Side-chain preferences of a nanobody against an EthD domain-containing protein

An arginine, long and positively charged, projects from a helix of the target, an EthD domain-containing protein from Actinomycetes. Small residues and serines line the same helix, and beside it a strand and loops present aromatic, methionine and proline side chains. The binder is a 120-residue nanobody (VHH). All structures and binding effects described here are computed predictions, and none is measured.

Target sequence: MPKGVLLVESRPSSPDRLDEFNKWYEEVHIPEVLALEGFVSARRLRPLDGDGPIVTIYDVDGEDLGAVASGLSSAARNGAFTWSDSMQMDPPPAMRFLEETPER

Starting nanobody: EVQLLESGGGLVQPGGSLRLSCAASGFTLSKYAMSWVRQAPGKGPEWVSAIDKYVGSTDYADSVKGRFTISRDNSKNTLYLQMNSLRAEDTAVYYCAKEKGWLPPALDYRGQGTLVTVSS

Computed backbone of the complex, before any changes:
């Protein structure tokens, strides 16, 4: 199966809401994303140097990774996710779908 | 500057068809997911359809599924909505929008829309 990742960079809406943001992300948001077809697992990373966004990496796979990406956007449009105002929206989270390069 | 120009609306009888166009300038349409949204008189905006930037997968609101088809022509930088089997409840101003994000969903509207009136 083709493999890839969804890389998301996000921040709490303010520094004093970091714990609330992390709890919502880990306990609510990630489970909702992992319920979608093609989303296999997730891990969260913080900057080693202490500054910058929290990074969430979802491992994805499927016969058509474009369809996996479209499934995420469709779910969001159709109200599948519970949002929290503890996440900064200005600027909004940055995200990229990336596919694993072919094996040689 | 980003611009979107919607056209192709008009008056049509129930059961009829129209094809809407959205000419994009100031950006490459294929690099973004694009949506059609409609707004009926006195109501809030209603998402209708989207086409993604990855493989061109399409998505539709239940109210239009099977009747409407979204498509694009990348060489003309133009988005289309083919509307068949039109009903009175499809009467609205139709806008195309560039998607800004989906975590959460956000749309960027730049055009004036095109009016579709379905009336016998």
């Amino acid at each position: 199966m083709p493999k890839g990742v969804l890389l998301v960079e996000s921040r709490p809406s303010s520094p004093d809401r970091l714990d609330e943001f992390n709890k919502w992300y880990e306990e609510v948001h990630i489970p909702e994303v992992l319920a979608l077809e093609g989303f296999v697992s997730a891990r969260r990373l913080r900057p080693l140097d202490g500054d910058g966004p929290i990074v969430t990496i979802y491992d994805v796979d499927g016969e058509d990774l474009g369809a996996v990406a479209s499934g995420l956007s469709s779910a969001a449009r159709n109200g599948a996710f519970t949002w929290s105002d503890s996440m900064q929206m200005d600027p909004p989270p940055a995200m990229r779908f990336l596919e694993e390069t072919p094996e040689r | 500057e980003v611009q979107l120009l919607e056209s192709g609306g008009g008056l049509v009888q129930p059961g009829g068809s129209l094809r809407l166009s959205c000419a994009a300038s100031g950006f490459t349409l294929s690099k973004y997911a694009m949506s059609w949204v409609r707004q009926a008189p006195g109501k809030g905006p209603e998402w209708v359809s989207a086409i993604d930037k990855y493989v061109g997968s399409t998505d539709y609101a239940d109210s239009v599924k099977g009747r409407f088809t979204i498509s694009r022509d990348n060489s003309k930088n133009t988005l289309y909505l083919q509307m068949n089997s039109l009903r009175a409840e499809d009467t609205a101003v139709y806008y195309c929008a560039k998607e800004k994000g989906w975590l959460p969903p956000a749309l960027d509207y730049r055009g004036q829309g095109t009016l579709v009136t379905v009336s016998s």

Numbering is sequential along each chain and follows no antibody scheme. The arginine is target R77. In the starting design it lies against binder W47 (framework) and A50 (CDR2) and forms salt bridges with binder D59 (CDR2) and E99 (CDR3). Binder D52, Y54 and V55 in CDR2 cover the helix around target G66, A69 and S70. In CDR3, W102, L103 and P104 reach a hydrophobic patch that includes target W83, M89 and M95.

1. With A50W in CDR2, predicted affinity is lower than for the starting design, which remains the running best. Alanine lays its methyl group against target R77, whereas the tryptophan variant cannot be placed reliably on the target. An indole ring is probably too large for the space beside the arginine.

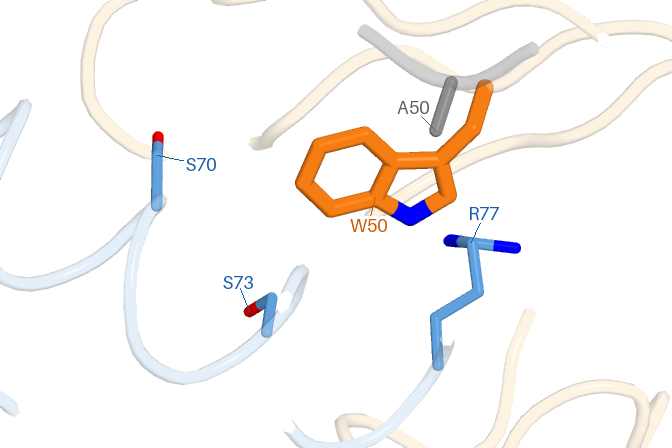
A50W near target S70, S73 and R77, with the old side chain gray, the new one orange and target residues blue. These views use one predicted model apiece and draw its polar contacts as dashes; the text goes by what most predictions agree on, which may be fewer bonds.

2. The CDR3 edit L103F leaves predicted affinity about unchanged and is not kept. Leucine rests on target W83 and M95, and phenylalanine retains these while also reaching target H29, L72 and F81. The patch seems to have room for a ring, but wider contact brings no evident advantage.

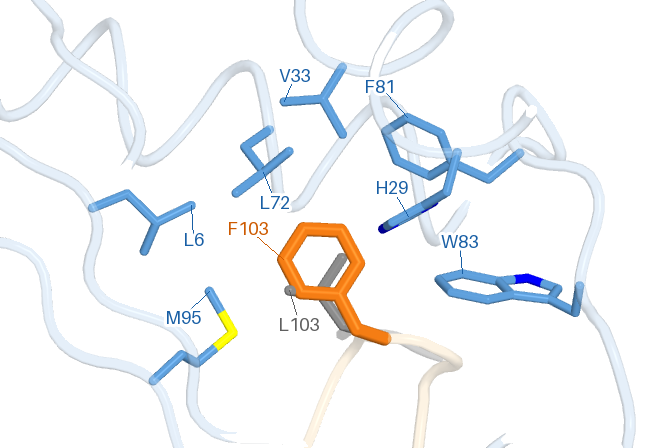
L103F among target H29, L72, F81, W83 and M95.

3. P105I, also in CDR3, ranks about level with the running best, so proline stays. Proline touches target A76, while isoleucine meets target W83 and M89 in a shifted pose. Binder P104 trades those residues for target R77, and binder W102 leaves target S73 and gains W83 and P93. The loop appears to redistribute its contacts with little net effect.

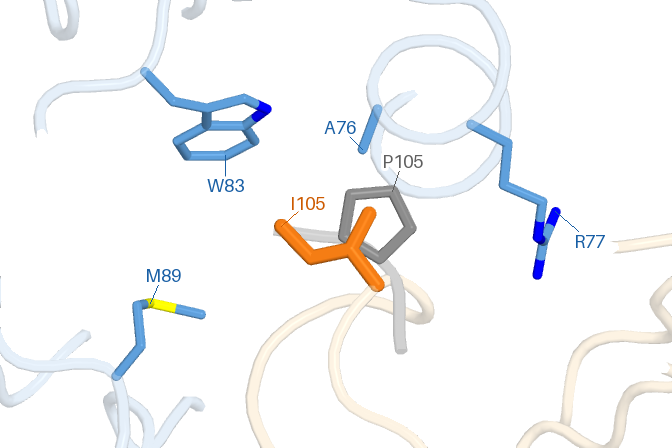
P105I with target A76, R77, W83 and M89.

4. E99S and W102M together, both in CDR3, are predicted to diminish binding greatly, and both are discarded. Binder E99 pairs with target R77, and binder W102 spreads over target L72, S73, M95 and F97. The variant has no dependable pose. Serine cannot supply the salt bridge and methionine lacks the broad ring, but the cost cannot be divided between them.

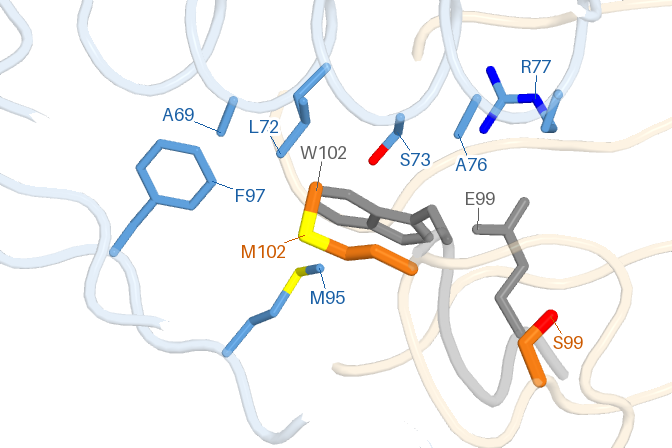
E99S and W102M with target L72, S73, R77, M95 and F97.

5. P104M in CDR3 scores on a par with the running best and is set aside. Methionine contacts target W83 and M89 just as proline does. Binder L103 gains target L72, while binder P105 loses target A76. Either nonpolar side chain seems adequate against these target loop residues.

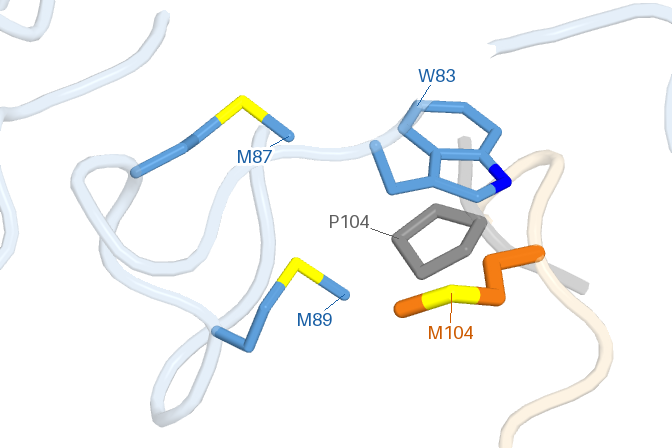
P104M beside target W83, M87 and M89.

6. When D52E in CDR2 is combined with P105G in CDR3, predicted affinity decreases, and neither is retained. Binder D52 hydrogen-bonds to target S70 and binder P105 touches target A76, but the placement of the variant is uncertain. The longer acid may overshoot its partner, or glycine may loosen the loop, and the trial does not separate these possibilities.

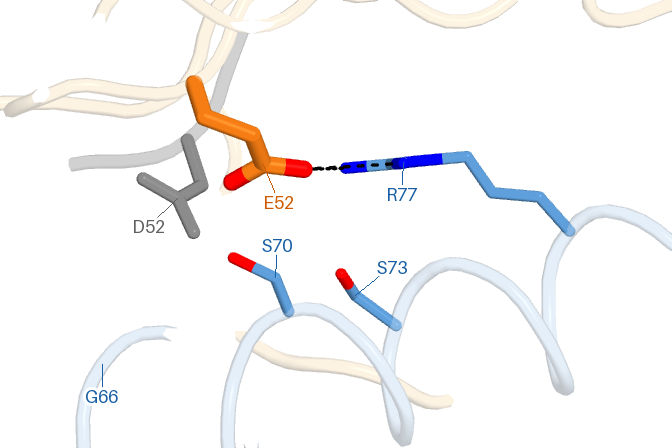
D52E with target G66, S70, S73 and R77.

7. The CDR2 pair A50L and Y54R ranks far lower than the running best and is dropped. It replaces the alanine next to target R77 and the ring covering target G66, A69 and F97, and no trustworthy complex results. Leucine may crowd R77, and a flexible, charged arginine is probably a poor substitute for the ring. Neither edit is tested alone.

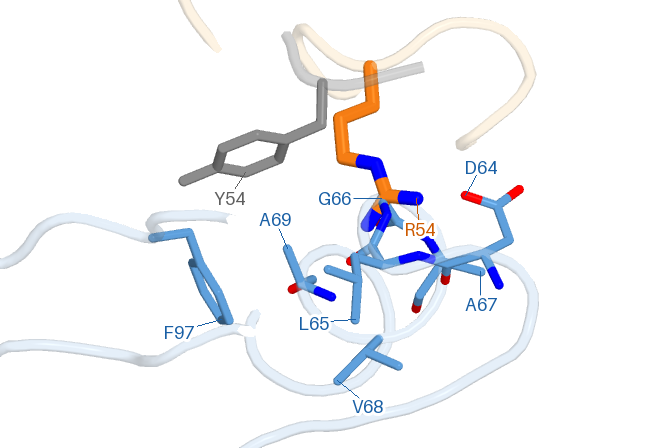
Y54R near target G66, A69 and F97, with the variant laid onto the earlier design's pose.

8. The CDR3 pair G101D and L107Y ranks higher and becomes the running best. Glycine has no stable contact with the target, whereas D101 forms a backbone-to-backbone hydrogen bond with target M95 on the strand. Binder position 107 makes no lasting contact as either residue. Binder W102 gains target P92 and loses S73, and binder Y54 loses target F97. Because the new bond uses main-chain atoms, aspartate may help by restricting a loop that glycine leaves flexible, although an indirect contribution from Y107 is also possible.

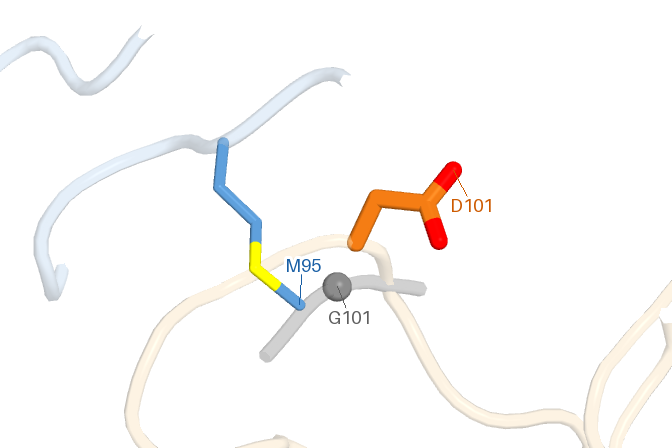
G101D beside target M95, with the old binder laid onto the new pose.

9. D59P in CDR2 scores below the new running best, so aspartate is retained. It hydrogen-bonds to target S74 and N78 and forms a salt bridge with target R77. The proline variant yields no clear binding geometry. Proline can make none of these side-chain bonds and may also distort the binder's backbone.

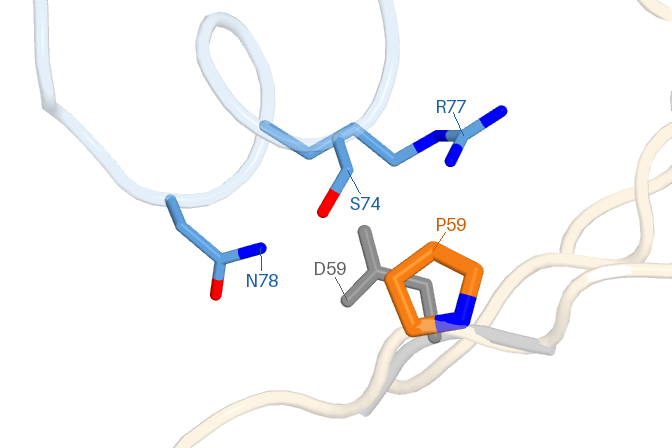
D59P near target S74, R77 and N78, with the variant laid onto the earlier design's pose.

10. With V55D in CDR2, predicted affinity increases, and the edit is carried forward. Valine simply sits against target G66, while aspartate keeps that contact and adds a hydrogen bond to target S70. Binder D52 meanwhile exchanges its own bond to S70 for a salt bridge with target R77. This rearranged polar network apparently outweighs any repulsion between D55 and nearby target D64.

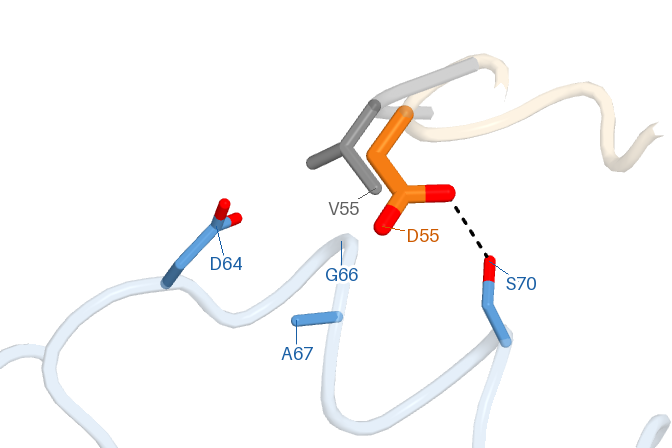
V55D with target D64, G66, A67 and S70.

11. Y54P in CDR2 gives a much lower predicted affinity and is not adopted. In the running best, tyrosine covers target G66 and A69 and again reaches target F97. The proline variant cannot be positioned with confidence. Loss of the ring, a constrained backbone, or both could be responsible.

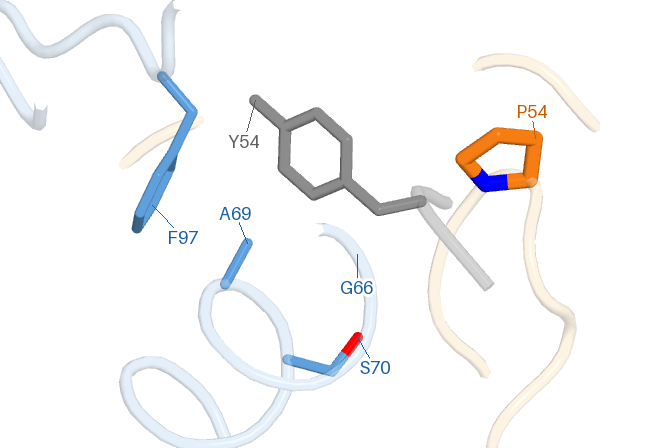
Y54P near target G66, A69, S70 and F97, with the variant laid onto the earlier design's pose.

12. Y54Q, at the same position, scores far below the running best, and tyrosine stays. Glutamine finds no consistent partner on the target. Binder D52 also stops packing against target S70, and binder D55 is no longer close to target G66 or D64. Since glutamine lacks proline's backbone restriction, the missing ring is the likelier common cause, and it may help to seat its CDR2 neighbors on the helix.

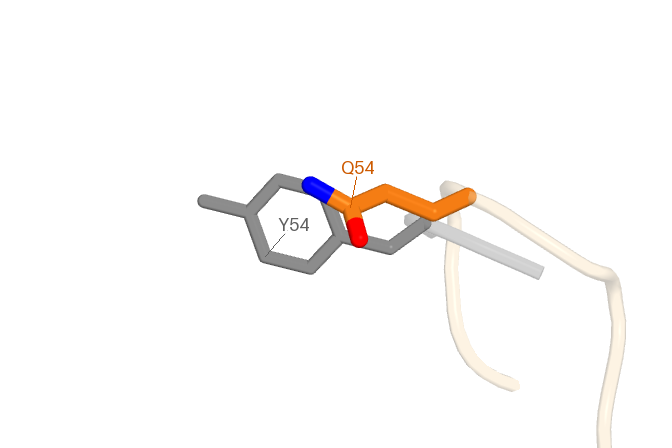
Y54Q, with the old binder laid onto the new pose and no target residue near enough to be drawn.

13. Combining S35Y in CDR1 with D55N in CDR2 is predicted to diminish binding sharply, and neither edit is kept. Binder S35 only grazes target R77, while binder D55 contacts target G66 and S70. No reliable pose emerges for the variant. Tyrosine may crowd the arginine, or the neutral amide may unsettle the polar network. Any relief from removing a negative charge near target D64 does not rescue the pair.

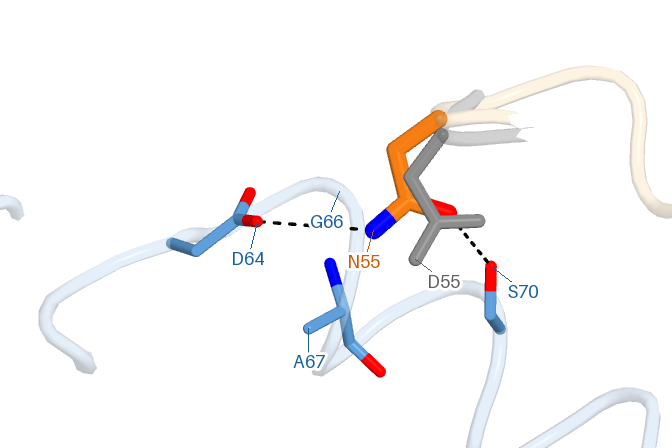
D55N with target D64, G66, A67 and S70.

14. D101V in CDR3 ranks far lower, leaving the running best unchanged. Aspartate at this stage makes only marginal contact with target P93 and M95. Valine packs against target P92, and binder W102 gains target S73 and F97, so the contacts do not explain the loss. One possibility is that branched valine favors a less suitable loop shape.

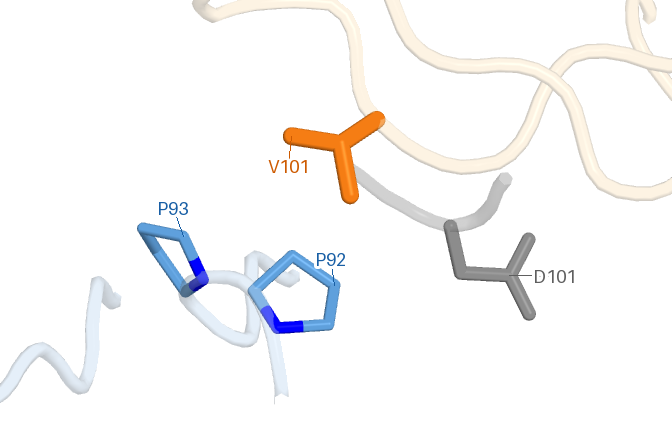
D101V near target P92 and P93, with the old binder laid onto the new pose.

15. For D55Y in CDR2, predicted affinity is much lower, and aspartate remains. Tyrosine still touches target G66, but hydrogen-bonds to the target's own E99 in place of S70. Binder D52 returns to its bond with target S70 and gives up the salt bridge to target R77. This reverses the rearrangement of trial 10, suggesting that D55 matters partly by freeing D52 for the arginine. The ring's bulk may add to the penalty.

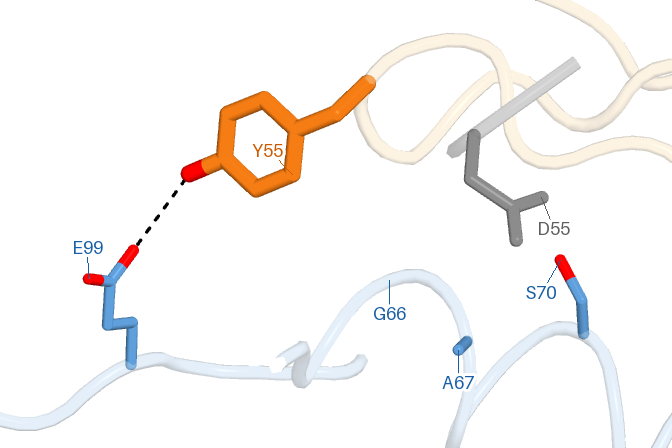
D55Y with target G66, A67, S70 and E99.

16. W102A in CDR3 is predicted to boost binding, and this variant becomes the running best. Tryptophan by now contacts target V8, P92 and M95, and alanine keeps only P92. Reduced contact does not itself account for a gain. The indole may fit at some cost to the loop, and a methyl group could let the neighboring backbone settle against the target strand.

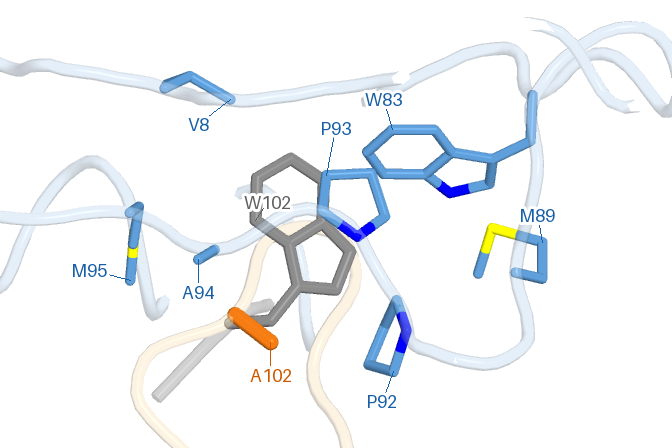
W102A with target V8, W83, M89, P92, P93 and M95.

17. With A50Q in CDR2, predicted affinity decreases steeply, and the edit is discarded. Alanine packs against target R77, whereas glutamine only brushes target S73 and R77. Binder W47 loses target N78. Binder D52 loses its salt bridge to R77 and its packing on target S70, though it regains a hydrogen bond to that serine. As with tryptophan and perhaps leucine, a larger side chain here seems to disturb the arginine's surroundings.

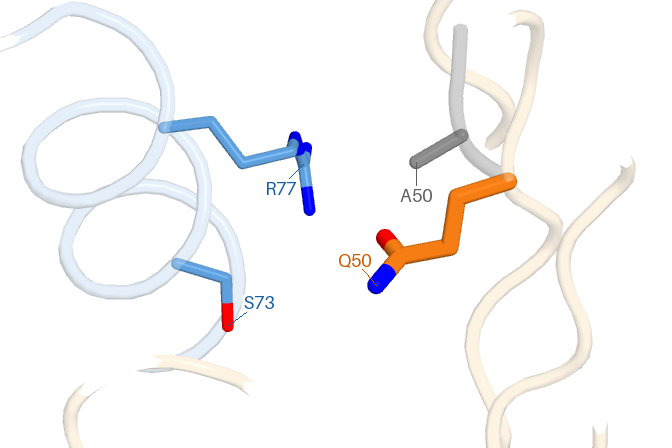
A50Q beside target S73 and R77.

The best design overall is that of trial 16, carrying V55D, G101D, W102A and L107Y. It ranks far higher than the start, and its interface is predicted with confidence.

Final nanobody: EVQLLESGGGLVQPGGSLRLSCAASGFTLSKYAMSWVRQAPGKGPEWVSAIDKYDGSTDYADSVKGRFTISRDNSKNTLYLQMNSLRAEDTAVYYCAKEKDALPPAYDYRGQGTLVTVSS

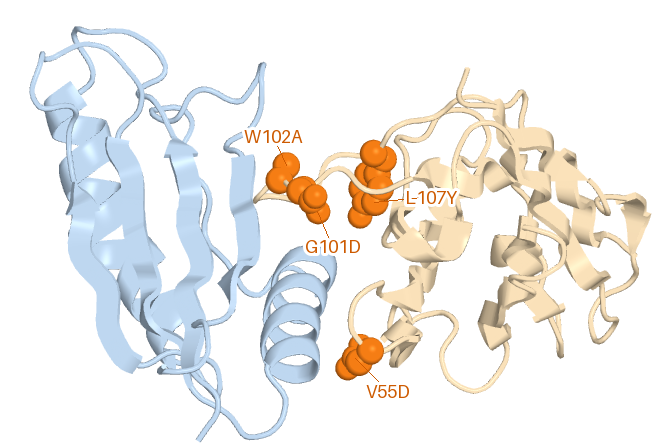
The whole final complex, with the target pale blue, the binder pale orange and the side chains that differ from the start as orange spheres.

The predictions favor a binder that surrounds target R77 with acids while leaving it room. In the final model, binder D52, D59 and E99 form salt bridges to it, and binder W47, A50 and P105 pack against it. Binder position 50 is best kept small, since every variant with a larger residue there ranks lower. Along the helix, the preferred binder residues are an aromatic Y54 over target G66, A69 and F97, a short acidic D55 bonded to target S70, and D59 bonded to target S74 and N78.

At the strand, the predictions appear to favor backbone pairing over bulk. Binder D101 and L103 make main-chain hydrogen bonds to target M95 and P93, respectively, with a small A102 between them. Binder positions 103 to 105 supply nonpolar contact around target W83, M89 and A76, where the larger side chains tried add no clear benefit. The contribution of binder Y107 remains unresolved. The models argue against enlarging binder position 50, removing the ring at 54, and placing tyrosine at 55, proline at 59 or valine at 101.